# Mutating a nanobody against a polymerase nucleotidyl transferase domain-containing protein

The target is a polymerase nucleotidyl transferase domain-containing protein: MAGIKIAEPTLQEIVRQLLTAGRPDKIILFGSTARGQSTIESDYDLLVVENTEQPRHLRAAPYRRALKNLGHPKDILVWTMREITEWQNVPNAFITTALREGRTLYER

The starting nanobody, numbered sequentially along its chain: ELQLVESGGGLVQAGGSLTVSCAASGFTFSGYSMGWSRQAPGKERELVAYITPRGYPSYEDTVKGRFTISRDNAKNTLYLQMNSLKPEDTAMYYCARENPDTGYFDYWGQGTQVTVSG

Here is the predicted structure of the unmutated complex.
Amino acid sequence: MAGIKIAEPTLQEIVRQLLTAGRPDKIILFGSTARGQSTIESDYDLLVVENTEQPRHLRAAPYRRALKNLGHPKDILVWTMREITEWQNVPNAFITTALREGRTLYER
Amino acid sequence: ELQLVESGGGLVQAGGSLTVSCAASGFTFSGYSMGWSRQAPGKERELVAYITPRGYPSYEDTVKGRFTISRDNAKNTLYLQMNSLKPEDTAMYYCARENPDTGYFDYWGQGTQVTVSG
Repeated sequence: MAGIKIAEPTLQEIVRQLLTAGRPDKIILFGSTARGQSTIESDYDLLVVENTEQPRHLRAAPYRRALKNLGHPKDILVWTMREITEWQNVPNAFITTALREGRTLYER
Repeated sequence: ELQLVESGGGLVQAGGSLTVSCAASGFTFSGYSMGWSRQAPGKERELVAYITPRGYPSYEDTVKGRFTISRDNAKNTLYLQMNSLKPEDTAMYYCARENPDTGYFDYWGQGTQVTVSG
């Protein structure tokens, strides 16, 4: 049975809220929802690319707070372009999967 | 009551391997980012690895390529496999849970000692 995709107006609102909460350079939707195979209970994950001096583990919390009322985001990952470049060659790195399979929702 | 119980520490020769584990209870484990912090004598505690609810890991540069964090959400268990151990890895290793509103890993267990000799 084909699942229920995240509606385009919901994706637009996600982008708007993230742009209000921080200064993303790029926002990528990945996971089963990005492939168009999600159900109503399917998870989605967001990769936010931004230039920041914050430690990696502290970056996602403002975005999680901004999206708190929009349903069920599972993971929000916030990486710099430099970090993406440094880690894309690590075997089985999720970043390669997110870039290959993800859908760009916003790019500055 | 939230509990994090680490185990598996011990003495290992430089170049060796060791896996530490953390049994979690008292909260919905699968909903939280989890991490491993370590503290060597005279040093500040540092977060060396963490893993998101859906299993996306992140590592500090000092352990990149040598340590592997993983989780088994069905067993409420967090793991850290440590390879190519160096004397500088000697520390008390703490299982930690993220406060999702802040990003800080501000709850931890009592720790398990890892000592690397040679």

None of these binders has been made or tested, so every structure and binding effect is a prediction.

## Y to D at position 50

The binder's Y50, in CDR2, rests against the target's H57. With aspartate there, computed binding is about the same, and the starting design remains the current lead. D50 only grazes H57, suggesting that this ring contact is dispensable in the starting design.

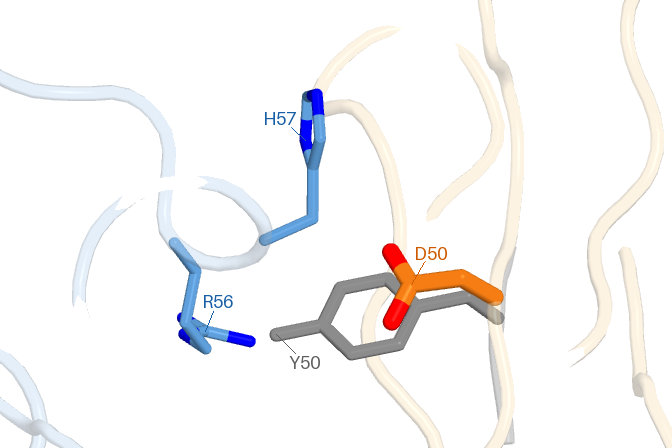
Y to D at position 50 near target R56 and H57, with the old side chain gray, the new one orange and target residues blue. Each close-up shows one of several predicted models, with close polar atoms joined by dashes; the text goes by what most predictions agree on, which may be fewer bonds.

## P to F at position 100

In CDR3, P100 hydrogen-bonds through its backbone to the target's R64. Phenylalanine leaves computed binding essentially unchanged and is not kept. The backbone bond survives, and the new packing against R64 seems to add little.

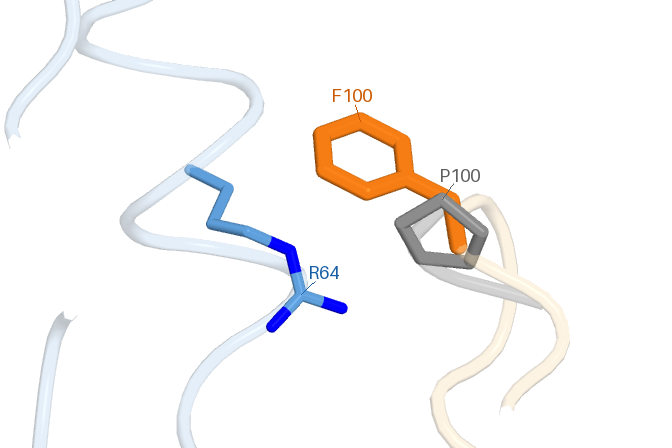
P to F at position 100, beside target R64.

## Y to L at position 56

Y56 in CDR2 nestles among the target's F30, D45, D75, L77 and F94, and hydrogen-bonds to D45. Leucine sends computed binding sharply down. The binder can no longer be placed reliably, perhaps because a branched side chain cannot replace a broad, flat ring.

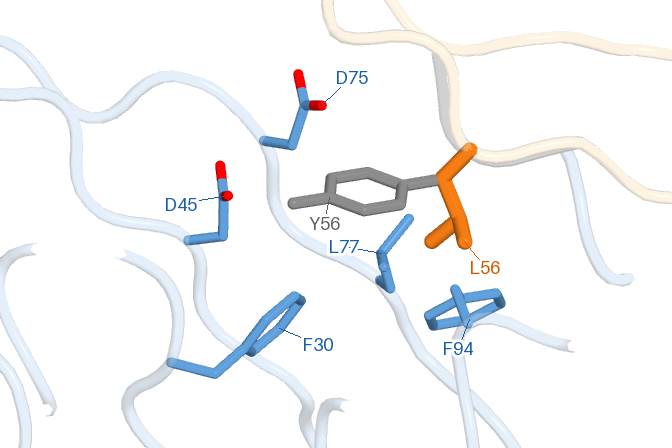
Y to L at position 56, overlaid on the earlier pose among target F30, D45, D75, L77 and F94.

## R to H at position 54

CDR2's R54 forms salt bridges with the target's D43 and D45, touches K74 and D75, and makes a backbone hydrogen bond to D75. With histidine the modelled interface improves, and this design becomes the current lead.

H54 touches all three aspartates, keeps the backbone bond, and trades the salt bridges for hydrogen bonds to D45 and D75. A compact polar ring may fit this acidic patch better than a long, flexible arginine.

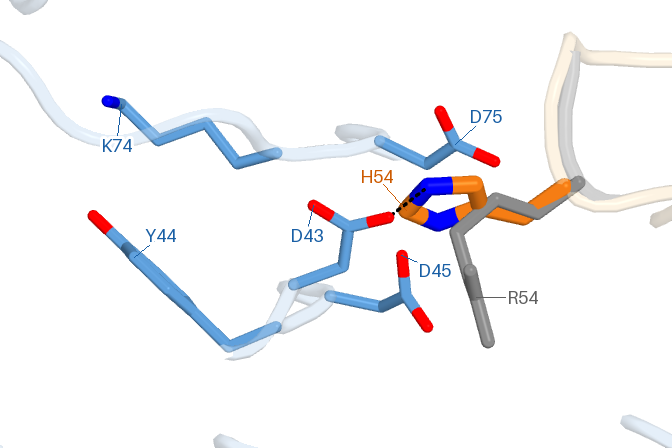
R to H at position 54, with target D43, D45, K74 and D75.

## S to F at position 58

S58, further along CDR2, hydrogen-bonds to the target's R56. Computed binding goes down with phenylalanine, so serine stays. F58 lies against the target's R56, L77 and W79, and the binder's H54 now reaches target K74. The extra contact apparently does not repay the cost of fitting a large ring and losing the hydrogen bond.

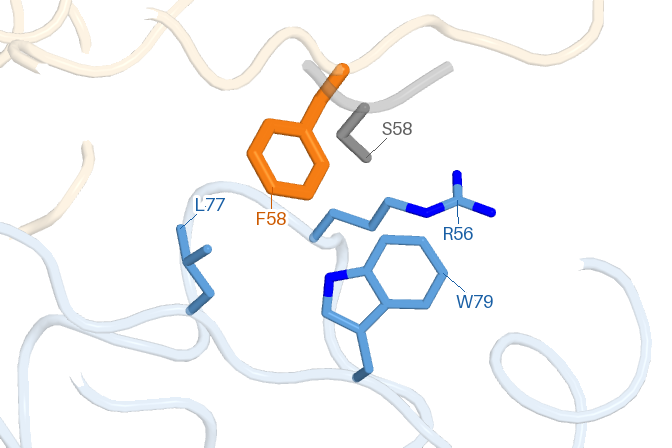
S to F at position 58, with target R56, L77 and W79.

## G to D at position 103

G103 in CDR3 just brushes the target's H57, L58 and A61. When it becomes aspartate, the modelled interface deteriorates badly. No dependable pose emerges, though a charged side chain may be hard to accommodate so near the target's helix.

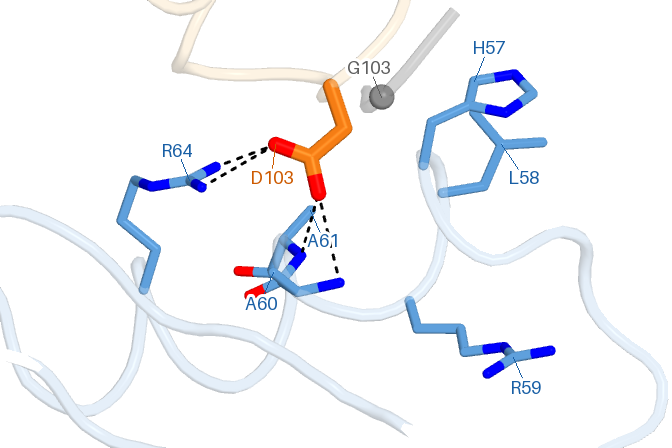
G to D at position 103, with target H57, L58, A61 and R64.

## G to S at position 103

The same lightly touching glycine now becomes serine. Computed binding goes far down, and glycine stays. S103 contacts the target's L58 and hydrogen-bonds to R64, gains that do not explain the loss. The loop may need a backbone shape that glycine adopts most easily.

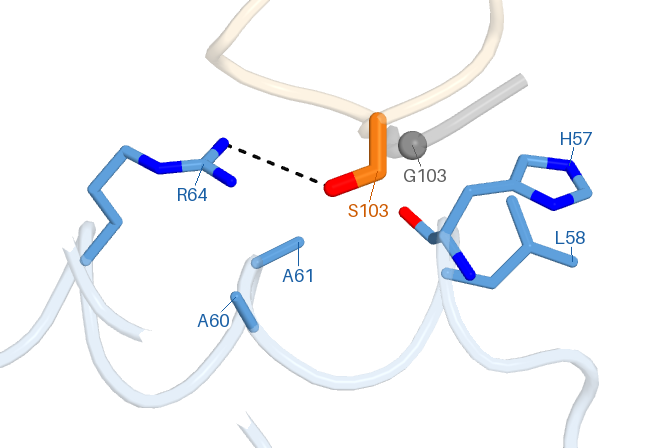
G to S at position 103, with target L58, A61 and R64.

## Y to L at position 56, alongside H54

This design puts leucine into the current lead, where Y56 still meets the target's F30, D45, D75, L77 and F94. The modelled interface deteriorates severely. Again the pose is uncertain, which suggests that the ring matters with either arginine or histidine at position 54.

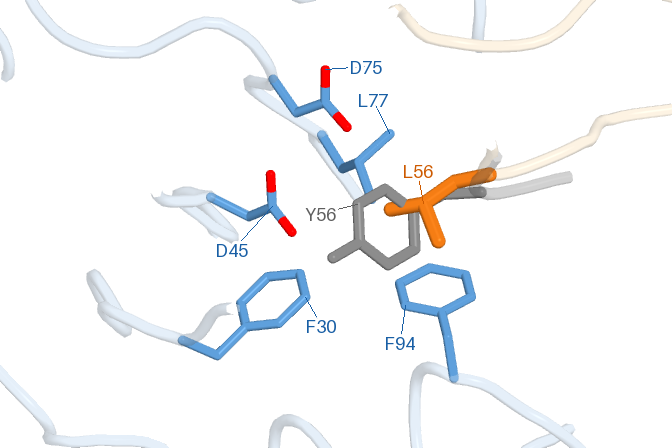
Y to L at position 56, with target F30, D45, D75, L77 and F94.

## Y to D at position 50, alongside H54

In the current lead, Y50 still leans on the target's H57. This time aspartate brings computed binding down. D50 hardly reaches H57, just as before, so the contacts do not account for the difference. A mutation that is neutral in one design can be costly in a close relative.

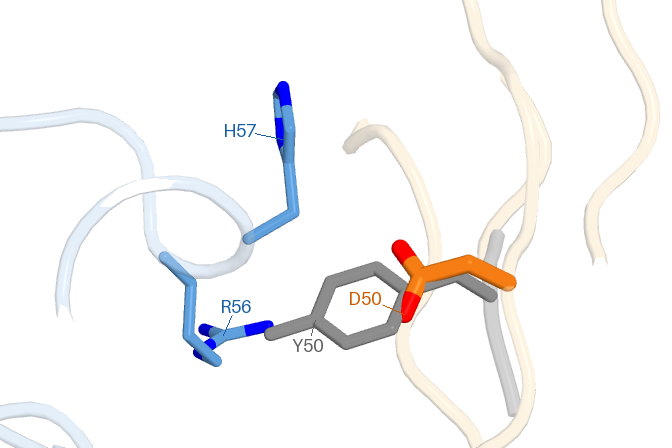
Y to D at position 50, with target R56 and H57.

## P to I at position 57

P57 in CDR2 sits against the target's F94. Swapping in isoleucine drives computed binding steeply down and leaves no trustworthy pose. Proline restricts the backbone, and may hold this loop in the shape that presents its neighbours to the target.

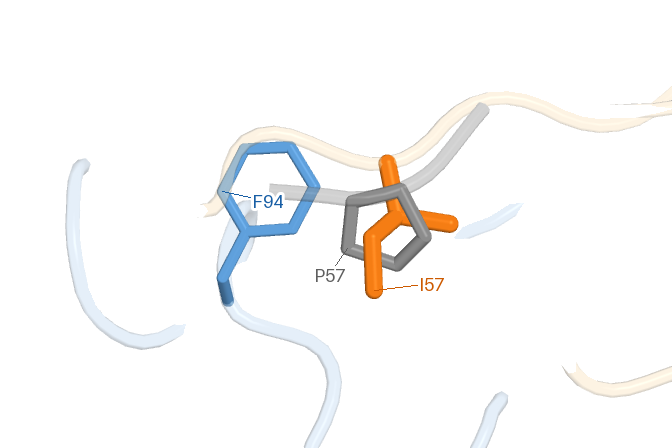
P to I at position 57, overlaid on the earlier pose beside target F94.

## H to Y at position 54

The binder's H54 touches the target's D43 and hydrogen-bonds to D45 and D75. With tyrosine, the modelled interface deteriorates greatly, so histidine is retained. The complex cannot be modelled with confidence; the longer ring probably crowds the aspartates or cannot reproduce histidine's bonds.

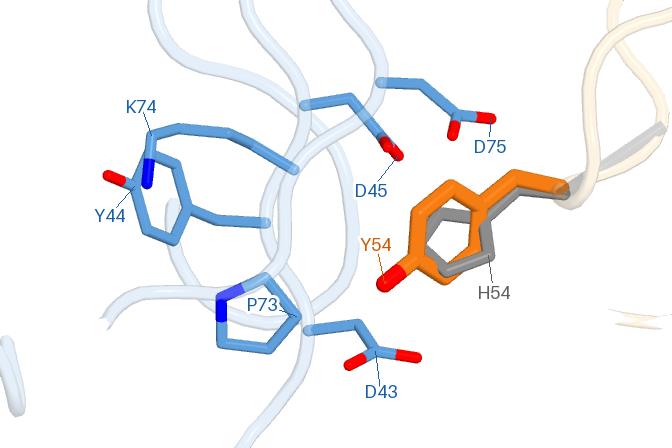
H to Y at position 54, overlaid on the earlier pose with target D43, D45 and D75.

## T to L at position 102

T102 in CDR3 makes only glancing contact with the target's L58 and A61. Computed binding goes down heavily on mutation to leucine, and no reliable pose remains. Such faint contacts offer little explanation, but a small polar residue may help this loop keep its shape.

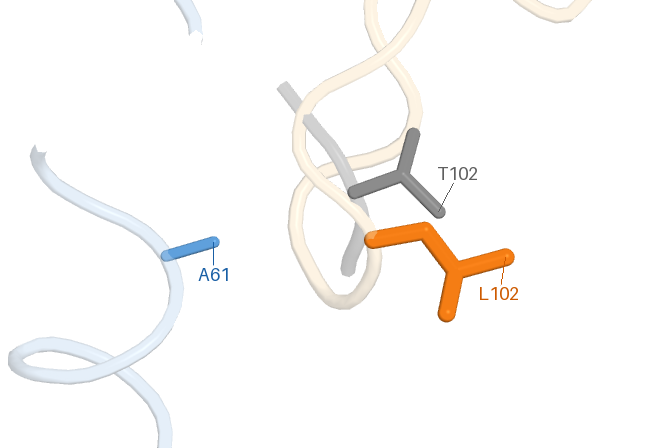
T to L at position 102, beside target A61.

## P to S at position 53

CDR2's P53 presses against the target's D75. The modelled interface deteriorates with serine, and the mutation is dropped. S53 does gain a hydrogen bond to D75, but proline's rigidity and packing are plausibly worth more.

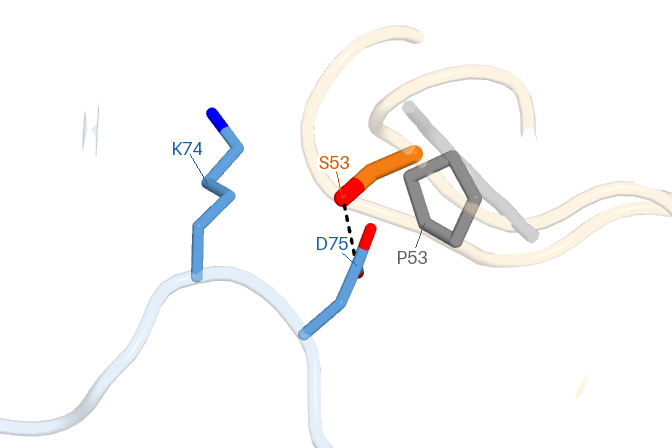
P to S at position 53, with target K74 and D75.

## S to Y at position 58

Here tyrosine replaces S58, the serine that hydrogen-bonds to the target's R56. Computed binding goes down by a wide margin. Y58 contacts the target's R56, L77 and W79 and hydrogen-bonds to W79 instead. As with phenylalanine, the site seems to prefer a small residue bonded to R56.

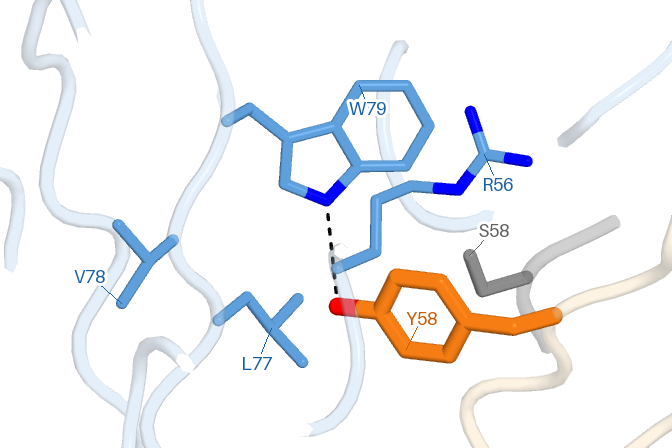
S to Y at position 58, with target R56, L77 and W79.

## P to D at position 100

Aspartate takes the place of P100, whose backbone bonds to the target's R64. Computed binding holds roughly steady, and the current lead keeps proline. D100 preserves that bond and touches R64 without forming a salt bridge. The backbone probably matters more here than the side chain.

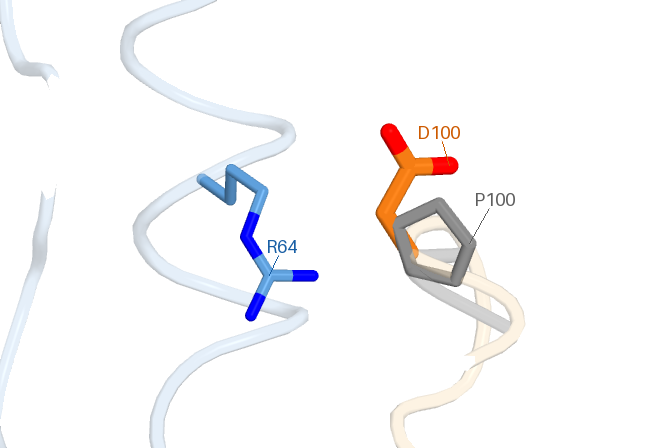
P to D at position 100, beside target R64.

## Y to E at position 59

Y59 in CDR2 rests on the target's W87 and makes a backbone hydrogen bond to its R56. Computed binding goes up with glutamate, which joins H54 in the current lead.

E59 keeps both contacts, and the binder's T52 now settles against target D75. A negative charge near the target's positive R56 may help, although E59 shows no salt bridge and the contacts leave the cause open.

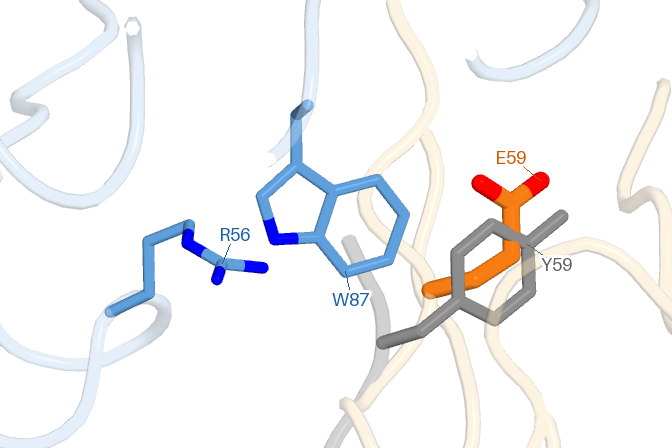
Y to E at position 59, with target R56 and W87.

## P to M at position 57

In the current lead, P57 only skims the target's W79, N92 and F94. Methionine makes the modelled interface deteriorate sharply, with no convincing pose. As with isoleucine, the likely loss is proline's control over the loop's shape.

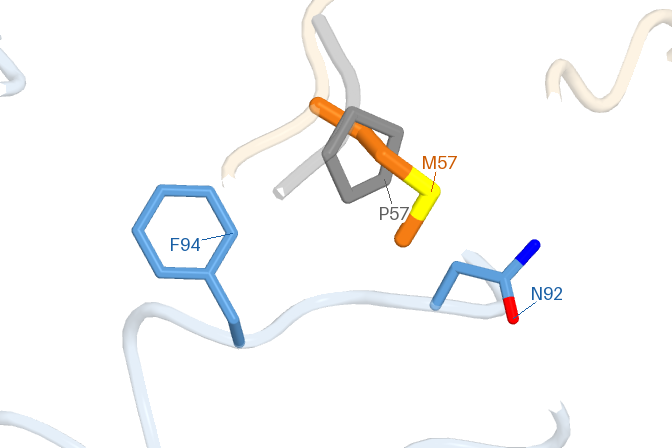
P to M at position 57, overlaid on the earlier pose with target N92 and F94.

## Y to F at position 56

Y56 contacts the target's F30, D45, D75, L77 and F94, and this mutation removes the hydroxyl that bonds to D45. The modelled interface improves, and F56 enters the current lead.

The ring still touches all of these but L77. Elsewhere, the binder's Y50 picks up target L77, its H54 hydrogen-bonds to target D43, and its P57 meets target F94. Taken with the leucine designs, this suggests that the ring is what counts, and that losing the hydroxyl lets the loop seat more closely.

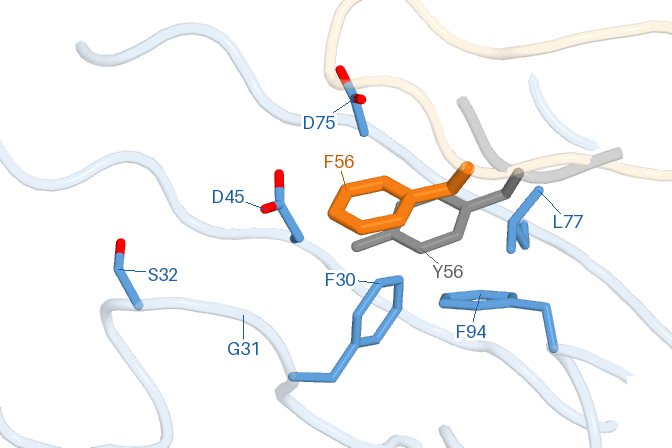
Y to F at position 56, with target F30, D45, D75, L77 and F94.

## The design with H54, E59 and F56

The best design carries three CDR2 mutations: R to H at position 54, Y to E at position 59 and Y to F at position 56. Its computed binding is far above that of the start, and its interface is predicted with confidence.

Its sequence: ELQLVESGGGLVQAGGSLTVSCAASGFTFSGYSMGWSRQAPGKERELVAYITPHGFPSEEDTVKGRFTISRDNAKNTLYLQMNSLKPEDTAMYYCARENPDTGYFDYWGQGTQVTVSG

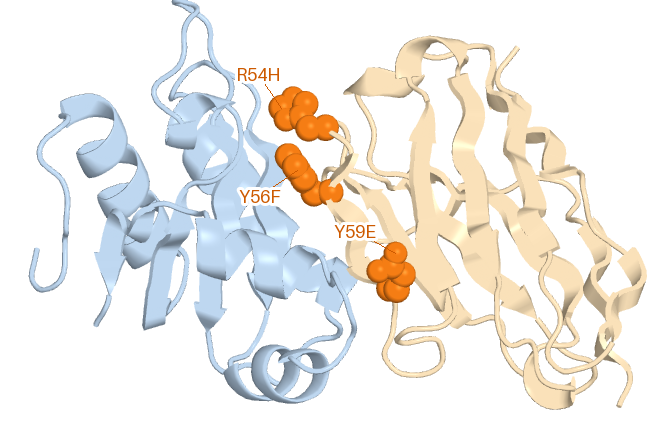
The whole final complex, with the target pale blue, the binder pale orange and the changed side chains H54, F56 and E59 as orange spheres.

## What this target wants from a binder

The predictions favor a CDR2 with a compact hydrogen-bonding histidine at 54, facing the target's D43, D45 and D75, and an aromatic ring at 56, preferably phenylalanine, against its F30 and F94. They also favor small, polar S58 and acidic E59 beside target R56, and Y50 against target H57 and L77.

In CDR3, the binder's E98 pairs with target R64, backbone bonds from positions 100 and 101 hold target R64 and R65, and the binder's Y104 and F105 cover target L58 and H57. Framework residues L47, D61 and K64 add further contacts. Of these positions only 100 is varied, and it tolerates both phenylalanine and aspartate.

The predictions argue against leucine at 56, tyrosine at 54, aspartate at 50 and large rings at 58. They also favor keeping P53, P57, T102 and G103, which touch the target only modestly but probably shape the loops that carry the interface.